# Design review: a minibinder against a DUF4176 domain-containing protein

The target is a DUF4176 domain-containing protein from Lactobacillaceae, and the binder is a 71-residue miniprotein.

Target sequence: MNDVILPLGSVVALKDSDGTLLTIVSRGALTEQAGTTYYADYGAVVSPLGLVDVDEIYFFNHENIEEVVFVGYCDAQEQEFEADYPTLIASSQYPKLEITK

Starting design: SSKEYFKAADDVLKEYEDGKLLISLEQLAQLVKEAKKQGITPEEFEEKLREGIEANGGKIFFFFLFFFLFN

Co-folded model of the target and the binder:
């Protein structure tokens, strides 16, 4: 239904944020909240700070993106992963992380 | 078939979820892909994952697991 998942290294701004730029460093990221593990489409770090602390990784989904500022490196292997991603998350037993205001 | 591998992984990861999940579904998919390529069954995959995580002090780290499971 939605657009193809973005490559690693893509830079985005989220809806309802102050325009902070985030660099995507993980796809299908696993995170725990209140004893339950969820997947998110992305895990990201603040541009240009990078990985400051493992607790400073931001988790969000494709629909949470307001603007794509930069699209990361994409070759044939990346295209194959992007095509396979919907099947990958459908095979996962982890619930999707829901971002609410 | 792949669902059995992800179920096996899910069961193991639950044992070690104490705030140290440093693996993504993308990385897990790479482990599953290689396991299937080498003819490792879902049951063997589960055992190898558990052994690999224990060998790494309970930390789930992709490159260590890949090396441990397949080398």
């Amino acid at each position: 239904m939605n657009d193809v998942i973005l490559p690693l290294g893509s830079v985005v701004a989220l809806k309802d944020s102050d325009g902070t730029l985030l660099t995507i460093v993980s796809r299908g990221a696993l995170t725990e909240q209140a004893g339950t593990t969820y997947y998110a489409d992305y895990g990201a770090v603040v541009s240009p700070l990078g990985l400051v602390d493992v607790d400073e990784i931001y988790f969000f989904n494709h629909e949470n993106i307001e603007e794509v500022v930069f699209v990361g490196y994409c070759d044939a292997q990346e295209q194959e992963f992007e095509a396979d991603y919907p099947t990958l998350i459908a095979s996962s037993q982890y619930p999707k992380l829901e971002i609410t205001k | 078939s792949s669902k059995e591998y992800f179920k096996a992984a899910d069961d193991v990861l639950k044992e070690y979820e104490d705030g140290k999940l440093l693996i993504s579904l993308e990385q897990l998919a790479q482990l599953v892909k290689e396991a299937k390529k080498q003819g490792i069954t879902p049951e063997e995959f589960e055992e190898k994952l558990r052994e690999g995580i224990e060998a790494n002090g309970g930390k789930i780290f992709f490159f260590f697991l890949f090396f441990f499971l397949f080398n």

The starting design meets the target with two helices and the loop between them. On the binder's helix 1, Phe6 rests against the target's helical Leu88 and Ser91, and Asp10 against its loop residues Gln93 and Tyr94. In the binder's loop, Glu17 lies near the like-charged target Glu32, and Leu21 leans on target Thr37.

On helix 2, Leu25 forms a backbone-to-backbone hydrogen bond with the target's strand residue Gly28 and nestles among its Leu30, Tyr39, Leu88 and Ser92. Binder Glu26 makes a salt bridge with target Arg27 and lies against Phe81, while binder Ala29 touches target Leu88.

All structures and effects described here come from computational prediction, not from measurement. Each trial makes replacements in the binder and is compared with the reference, the best design up to that point.

## Trial 1: Phe6→Ile and Leu25→Phe

Phe6 touches target Leu88 and Ser91, and Leu25 sits between the target's Gly28 strand and Leu88 helix. The pair is predicted to impair binding severely, and no reliable pose emerges. A rigid aromatic ring may be too large for the space at 25, though Ile6 could also contribute.

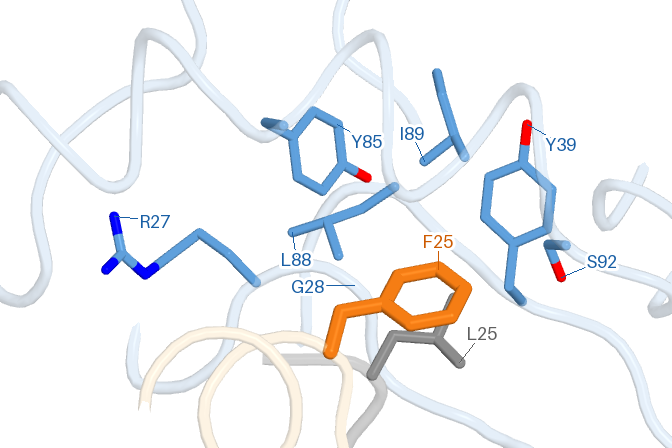
Leu25→Phe near target Gly28, Tyr39 and Leu88, with the old side chain gray, the new one orange and target residues blue. Each close-up shows one of several predicted models, with close polar atoms joined by dashes; the discussion ignores those that don't recur across predictions.

## Trial 2: Phe6→Gln and Glu26→Phe

Phe6 covers target Leu88 and Ser91, while Glu26 pairs with target Arg27. The variant underperforms in silico and cannot be placed with confidence. Phenylalanine cannot keep the salt bridge, and glutamine offers the target's leucine a more polar neighbour, so either change could be responsible.

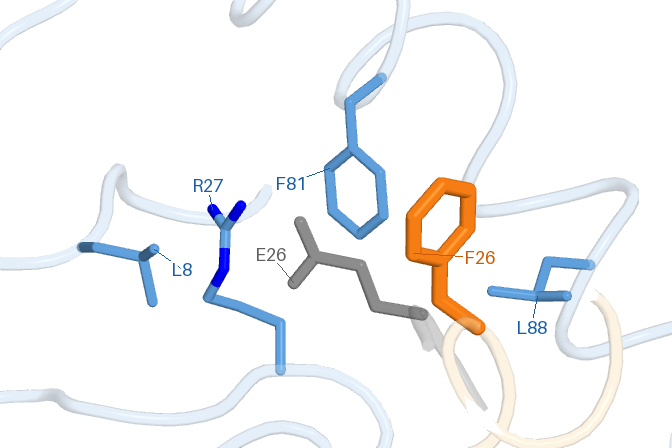
Glu26→Phe beside target Arg27 and Phe81.

## Trial 3: Asp10→Gln and Lys14→Met

Both positions lie on helix 1, where Asp10 touches target Gln93 and Tyr94 and Lys14 has no persistent partner. Predicted binding is stronger, and this design becomes the reference.

Gln10 hydrogen-bonds to the backbone of target Ser91 and Gln93 and rests on Ser92 and Gln93. Met14 lies against target Gln93 and Tyr94, and binder Leu25 trades target Ser92 for Tyr94. Glutamine is longer than aspartate and can donate hydrogen bonds, which probably suits this exposed backbone, while methionine gives the tyrosine a nonpolar neighbour. Their contributions cannot be separated.

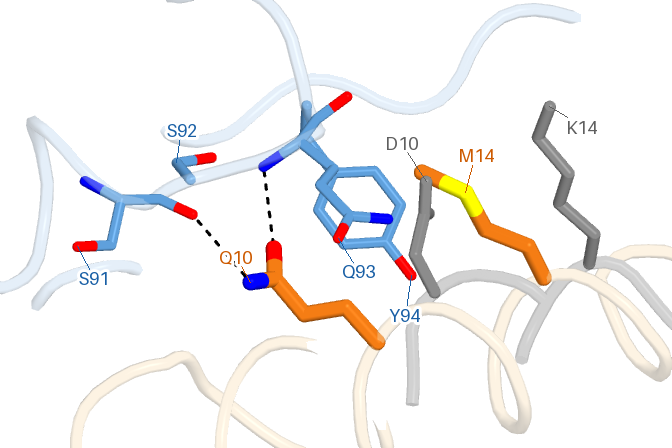
Asp10→Gln and Lys14→Met along target Ser91, Ser92, Gln93 and Tyr94.

## Trial 4: Glu17→Pro, Lys20→Ser and Leu21→Glu

In the reference's loop, Glu17 hydrogen-bonds to target Thr37, Lys20 grazes target Val54, and Leu21 contacts target Leu30 and Thr37. The result is a predicted gain, and all three replacements are carried forward.

Pro17 only brushes target Thr37, and Ser20 lightly touches target Leu30, Thr37 and Tyr94. Glu21 lies against target Thr31 and Glu32 and hydrogen-bonds to the latter's backbone, despite their like charges. That bond or a loop stiffened by proline may help, but the contacts give no clear explanation.

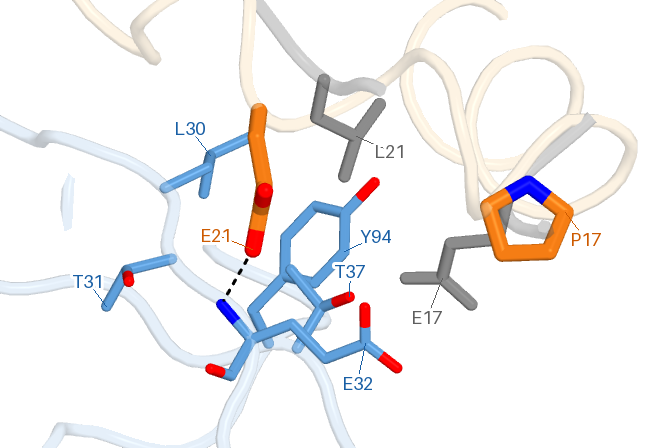
Leu21→Glu and Glu17→Pro near target Thr31, Glu32 and Thr37.

## Trial 5: Phe6→Met and Glu21→Lys

Phe6 still sits on target Leu88 and Ser91, and Glu21 on target Thr31 and Glu32. This design is expected to be a stronger binder and takes over as the reference.

Met6 touches the same partners only lightly, and Lys21 moves onto target Thr37. Binder Ile23 gains a backbone hydrogen bond with target Leu30, while binder Leu25 and Ala29 lose touch with target Tyr94 and Leu88, respectively. Removing a negative charge beside target Glu32 plausibly helps, although Met6 may share the credit.

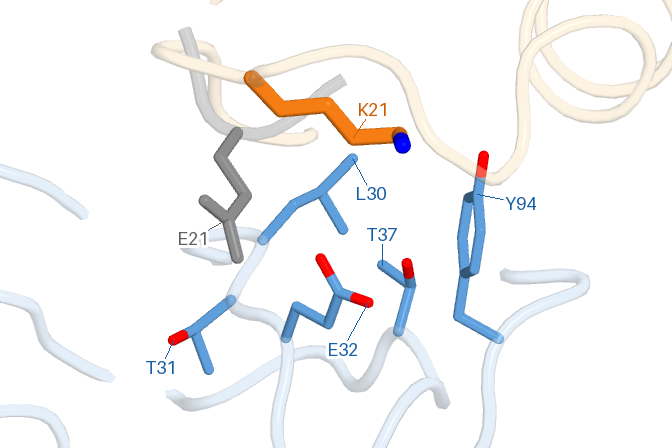
Glu21→Lys near target Thr31, Glu32 and Thr37.

## Trial 6: Gln10→Met and Ile23→Val

Gln10 bonds to the backbone of target Ser91 and Gln93, and Ile23 pairs its backbone with that of target Leu30. A large predicted loss follows, so the reference stands.

Met10 lies against target Ser92, Gln93 and Tyr94 but makes no hydrogen bonds there, and Val23 merely skims target Leu30. Binder Ala29 regains target Leu88. Nonpolar contact seems a poor substitute for the bonds lost at the two sites.

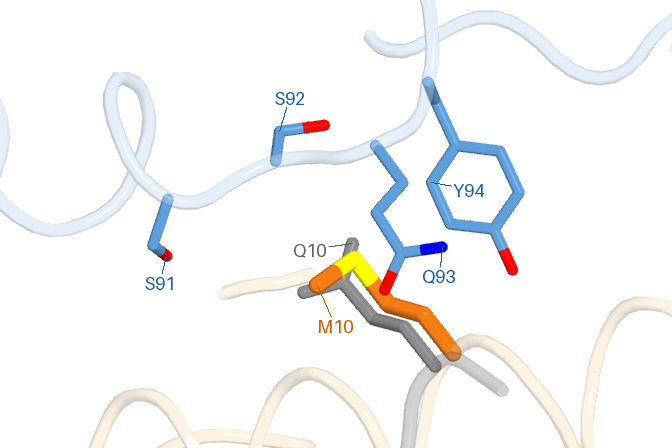
Gln10→Met against target Ser91, Ser92, Gln93 and Tyr94.

## Trial 7: Gln10→Thr and Glu26→Trp

Gln10 holds the target's loop backbone, and Glu26 engages its Arg27 and Phe81. Predicted binding is far weaker, with no dependable pose. Threonine is probably too short to reproduce glutamine's bonds, and tryptophan brings bulk but no charge to the arginine.

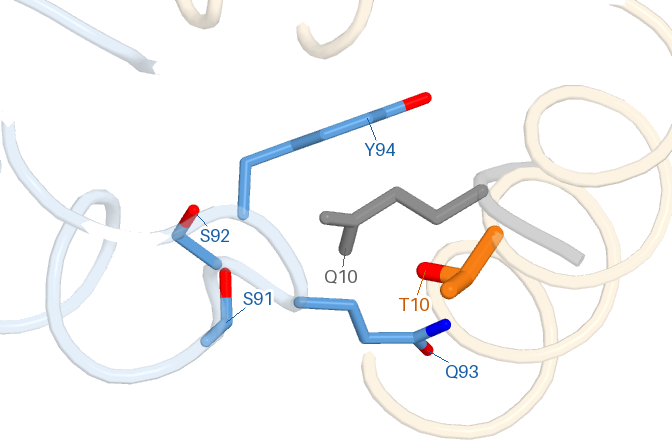
Gln10→Thr laid onto the reference's pose, beside target Ser91, Gln93 and Tyr94.

## Trial 8: Met6→Leu and Glu26→Lys

Met6 is in light contact with target Leu88 and Ser91, and Glu26 is salt-bridged to target Arg27. The variant underperforms badly in silico, and its placement is uncertain. Putting a positive charge next to the arginine is a likelier cause than the mild change at 6, though neither is tested alone.

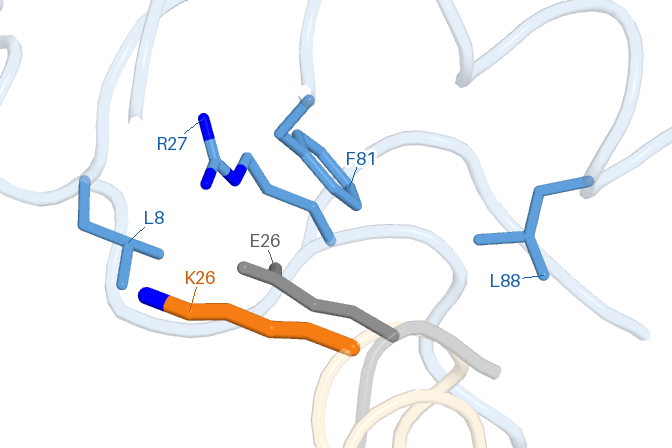
Glu26→Lys laid onto the reference's pose, near target Arg27 and Phe81.

## Trial 9: Gln10→Ser and Met14→Tyr

Gln10 bonds to target Ser91 and Gln93, with Met14 alongside on target Gln93 and Tyr94. This design is expected to be a much weaker binder.

Ser10 touches target Gln93 and Tyr94 without the backbone bonds, and Tyr14 keeps only Tyr94. The hydrogen bonds from binder Asp11 to target Gln93 and from binder Ile23 to target Leu30 also disappear. Added packing by binder Met6, Leu25 and Glu26 apparently cannot offset the polar losses.

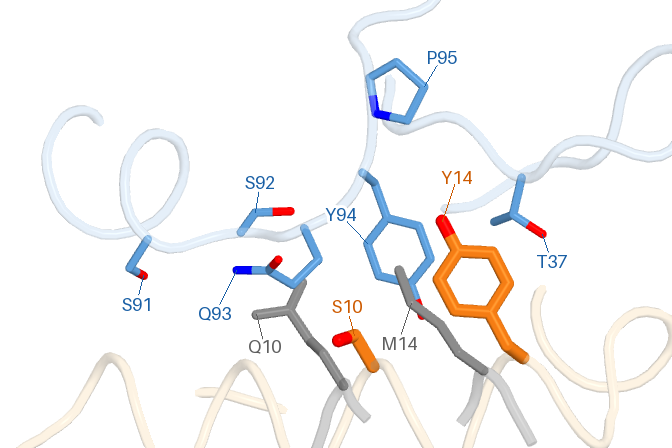
Gln10→Ser and Met14→Tyr near target Ser91, Gln93, Tyr94 and Pro95.

## Trial 10: Gln10→Phe and Glu26→Gln

Gln10 reaches the backbone of target Ser91 and Gln93, and Glu26 pairs with target Arg27. The replacements are predicted to impair binding greatly, leaving no trustworthy pose. Phenylalanine's side chain cannot make glutamine's bonds, and Gln26 keeps glutamate's shape without its charge, so both polar anchors are probably compromised.

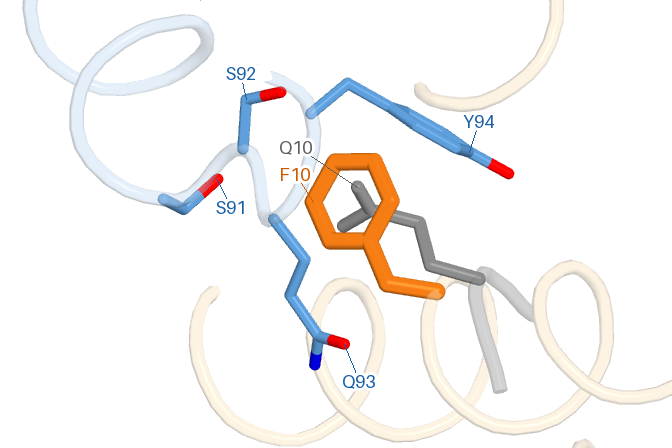
Gln10→Phe beside target Ser91, Ser92, Gln93 and Tyr94.

## Trial 11: Lys7→Phe and Leu13→Lys

On helix 1, Lys7 grazes target Gln93, and Leu13 grazes target Leu30 and Tyr94. The predicted loss is large.

Phe7 settles on target Gln93, Lys13 keeps the same faint contacts, and binder Met6, Gln10 and Ala29 all gain packing. These contacts do not explain the result. A charge at 13 may be costly near nonpolar target side chains, or may disturb the binder's own fold.

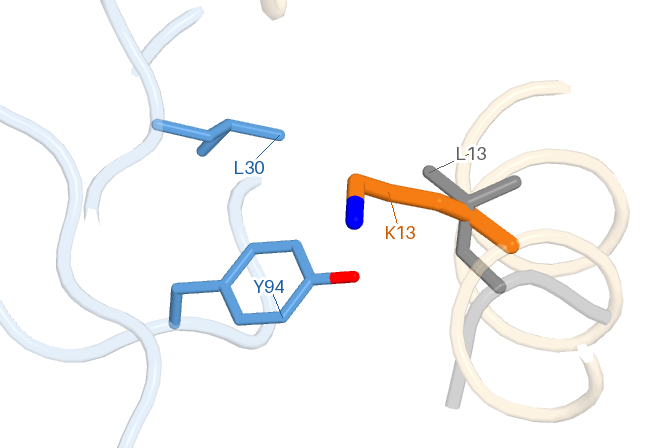
Leu13→Lys near target Leu30 and Tyr94.

## Trial 12: Ser24→Met and Glu26→Asp

Ser24, just before helix 2, hydrogen-bonds to the backbone of target Arg27, whose side chain pairs with Glu26. Predicted binding is much weaker, and the complex has no well-defined pose. Methionine removes the serine hydroxyl, and aspartate may be too short for the salt bridge despite its matching charge.

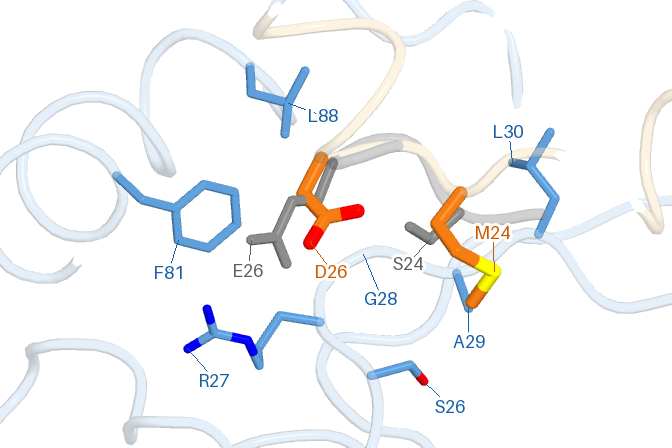
Ser24→Met and Glu26→Asp near target Ser26, Arg27, Gly28 and Phe81.

## Trial 13: Ile23→Leu and Leu25→Thr

Ile23 and Leu25 bond through their backbones to target Leu30 and Gly28, respectively, and Leu25 also contacts target Leu30, Tyr39 and Leu88. The variant falls far below the reference in silico, without a convincing pose. The small, polar threonine likely fills this greasy site poorly, although Leu23 may contribute.

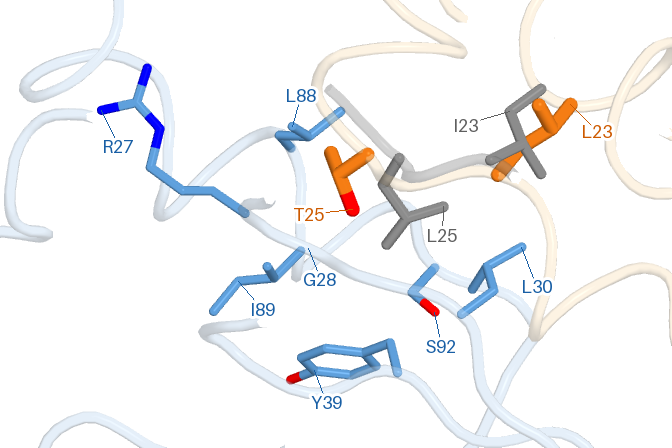
Leu25→Thr and Ile23→Leu laid onto the reference's pose, near target Gly28, Leu30, Tyr39 and Leu88.

## Trial 14: Gln10→Asp and Met14→Phe

Gln10 and Met14 together cover the target from Ser91 to Tyr94. The outcome is a steep predicted loss, with no reliable placement. Aspartate presumably gives up glutamine's backbone bonds. Since the starting design does dock with Asp10, the ring at 14 may add to the problem.

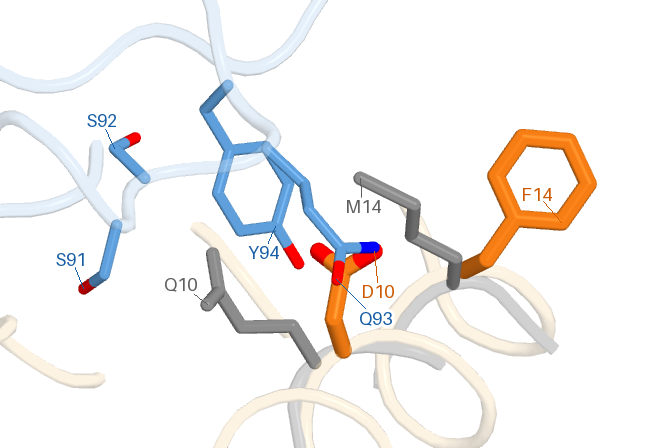
Gln10→Asp and Met14→Phe laid onto the reference's pose, along target Ser91, Gln93 and Tyr94.

## Trial 15: Leu22→Arg and Leu25→Ile

Leu22 brushes target Val54 and Ile57, while Leu25 spans the gap from the target's Gly28 strand to Leu88. This variant is expected to be a far weaker binder.

Arg22 forms a salt bridge with target Asp55. Ile25 keeps the Gly28 bond and its contacts with target Leu30 and Tyr39, but no longer reaches Leu88. Binder Met6, Glu26 and Ala29 gain packing, yet Gln10 loses its bond to target Ser91 and Ile23 its bond to target Leu30. Isoleucine's branching near the backbone, or the arginine's pull, may shift the binder unfavorably.

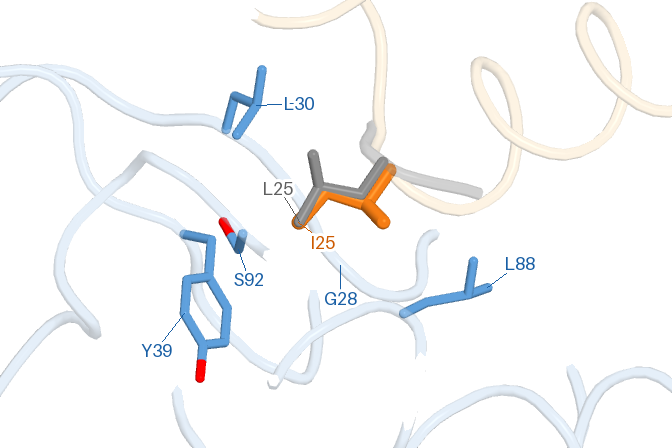
Leu25→Ile among target Gly28, Leu30, Tyr39 and Leu88.

## Trial 16: Gly19→Ser and Ile60→Pro

Both are loop residues with no lasting contact with the target. The pair is predicted to improve binding and is kept.

Neither new residue holds a contact either. Binder Met6 and Ala29 now rest on target Leu88 and Glu26 on target Arg27, while Ile23 loses its bond to target Leu30. Similar shifts occur in losing variants, so they do not account for the gain. The effect may be indirect, through less flexible loops.

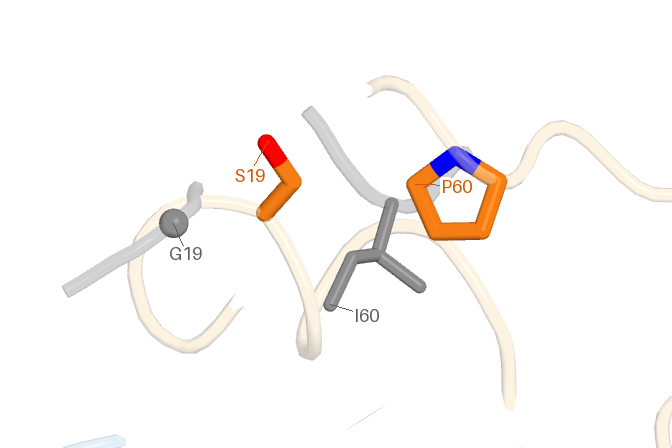
Gly19→Ser and Ile60→Pro, with no target residue close enough to be drawn.

## The final design

The design from trial 16 is the best overall, with a confidently modelled interface and much stronger predicted binding than the start. It carries Phe6→Met, Asp10→Gln, Lys14→Met, Glu17→Pro, Gly19→Ser, Lys20→Ser, Leu21→Lys and Ile60→Pro.

Final sequence: SSKEYMKAAQDVLMEYPDSSKLISLEQLAQLVKEAKKQGITPEEFEEKLREGIEANGGKPFFFFLFFFLFN

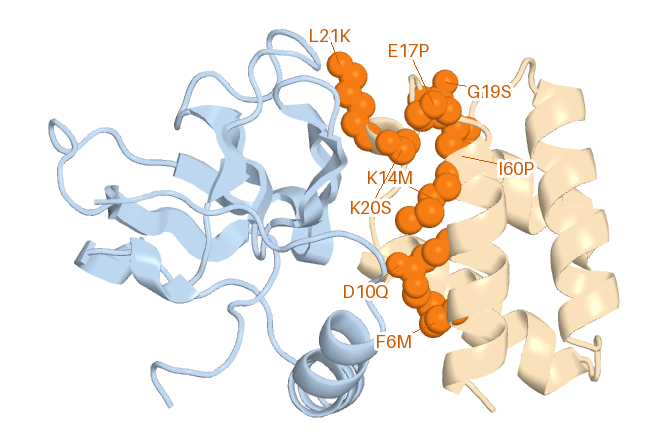
The whole final complex, with the target pale blue, the binder pale orange and side chains that differ from the start as orange spheres.

## What this target wants from a binder

The predictions favor three anchors, with the caveat that no replacement is tested alone. Binder position 10 wants glutamine, a long hydrogen-bond donor that reaches the backbone of target Ser91 and Gln93. Position 25 wants leucine, bonded through its backbone to target Gly28 and fitted among target Leu30, Tyr39, Leu88 and Tyr94. Position 26 wants glutamate, with the charge and length to pair with target Arg27 beside Phe81.

Around these, the models favor flexible, nonpolar Met14 on target Gln93 and Tyr94, Asp11 bonded to target Gln93, and Met6 and Ala29 against target Leu88. Binder Leu13 and Ser24 are worth retaining, and position 21 appears better without a negative charge near target Glu32.

The predictions argue against shorter or nonpolar side chains at 10, aromatic rings at 14, aromatic or β-branched residues at 25, and neutral, positive or shorter residues at 26. Extra packing or a new salt bridge elsewhere does not rescue predicted binding in variants that disturb these anchors.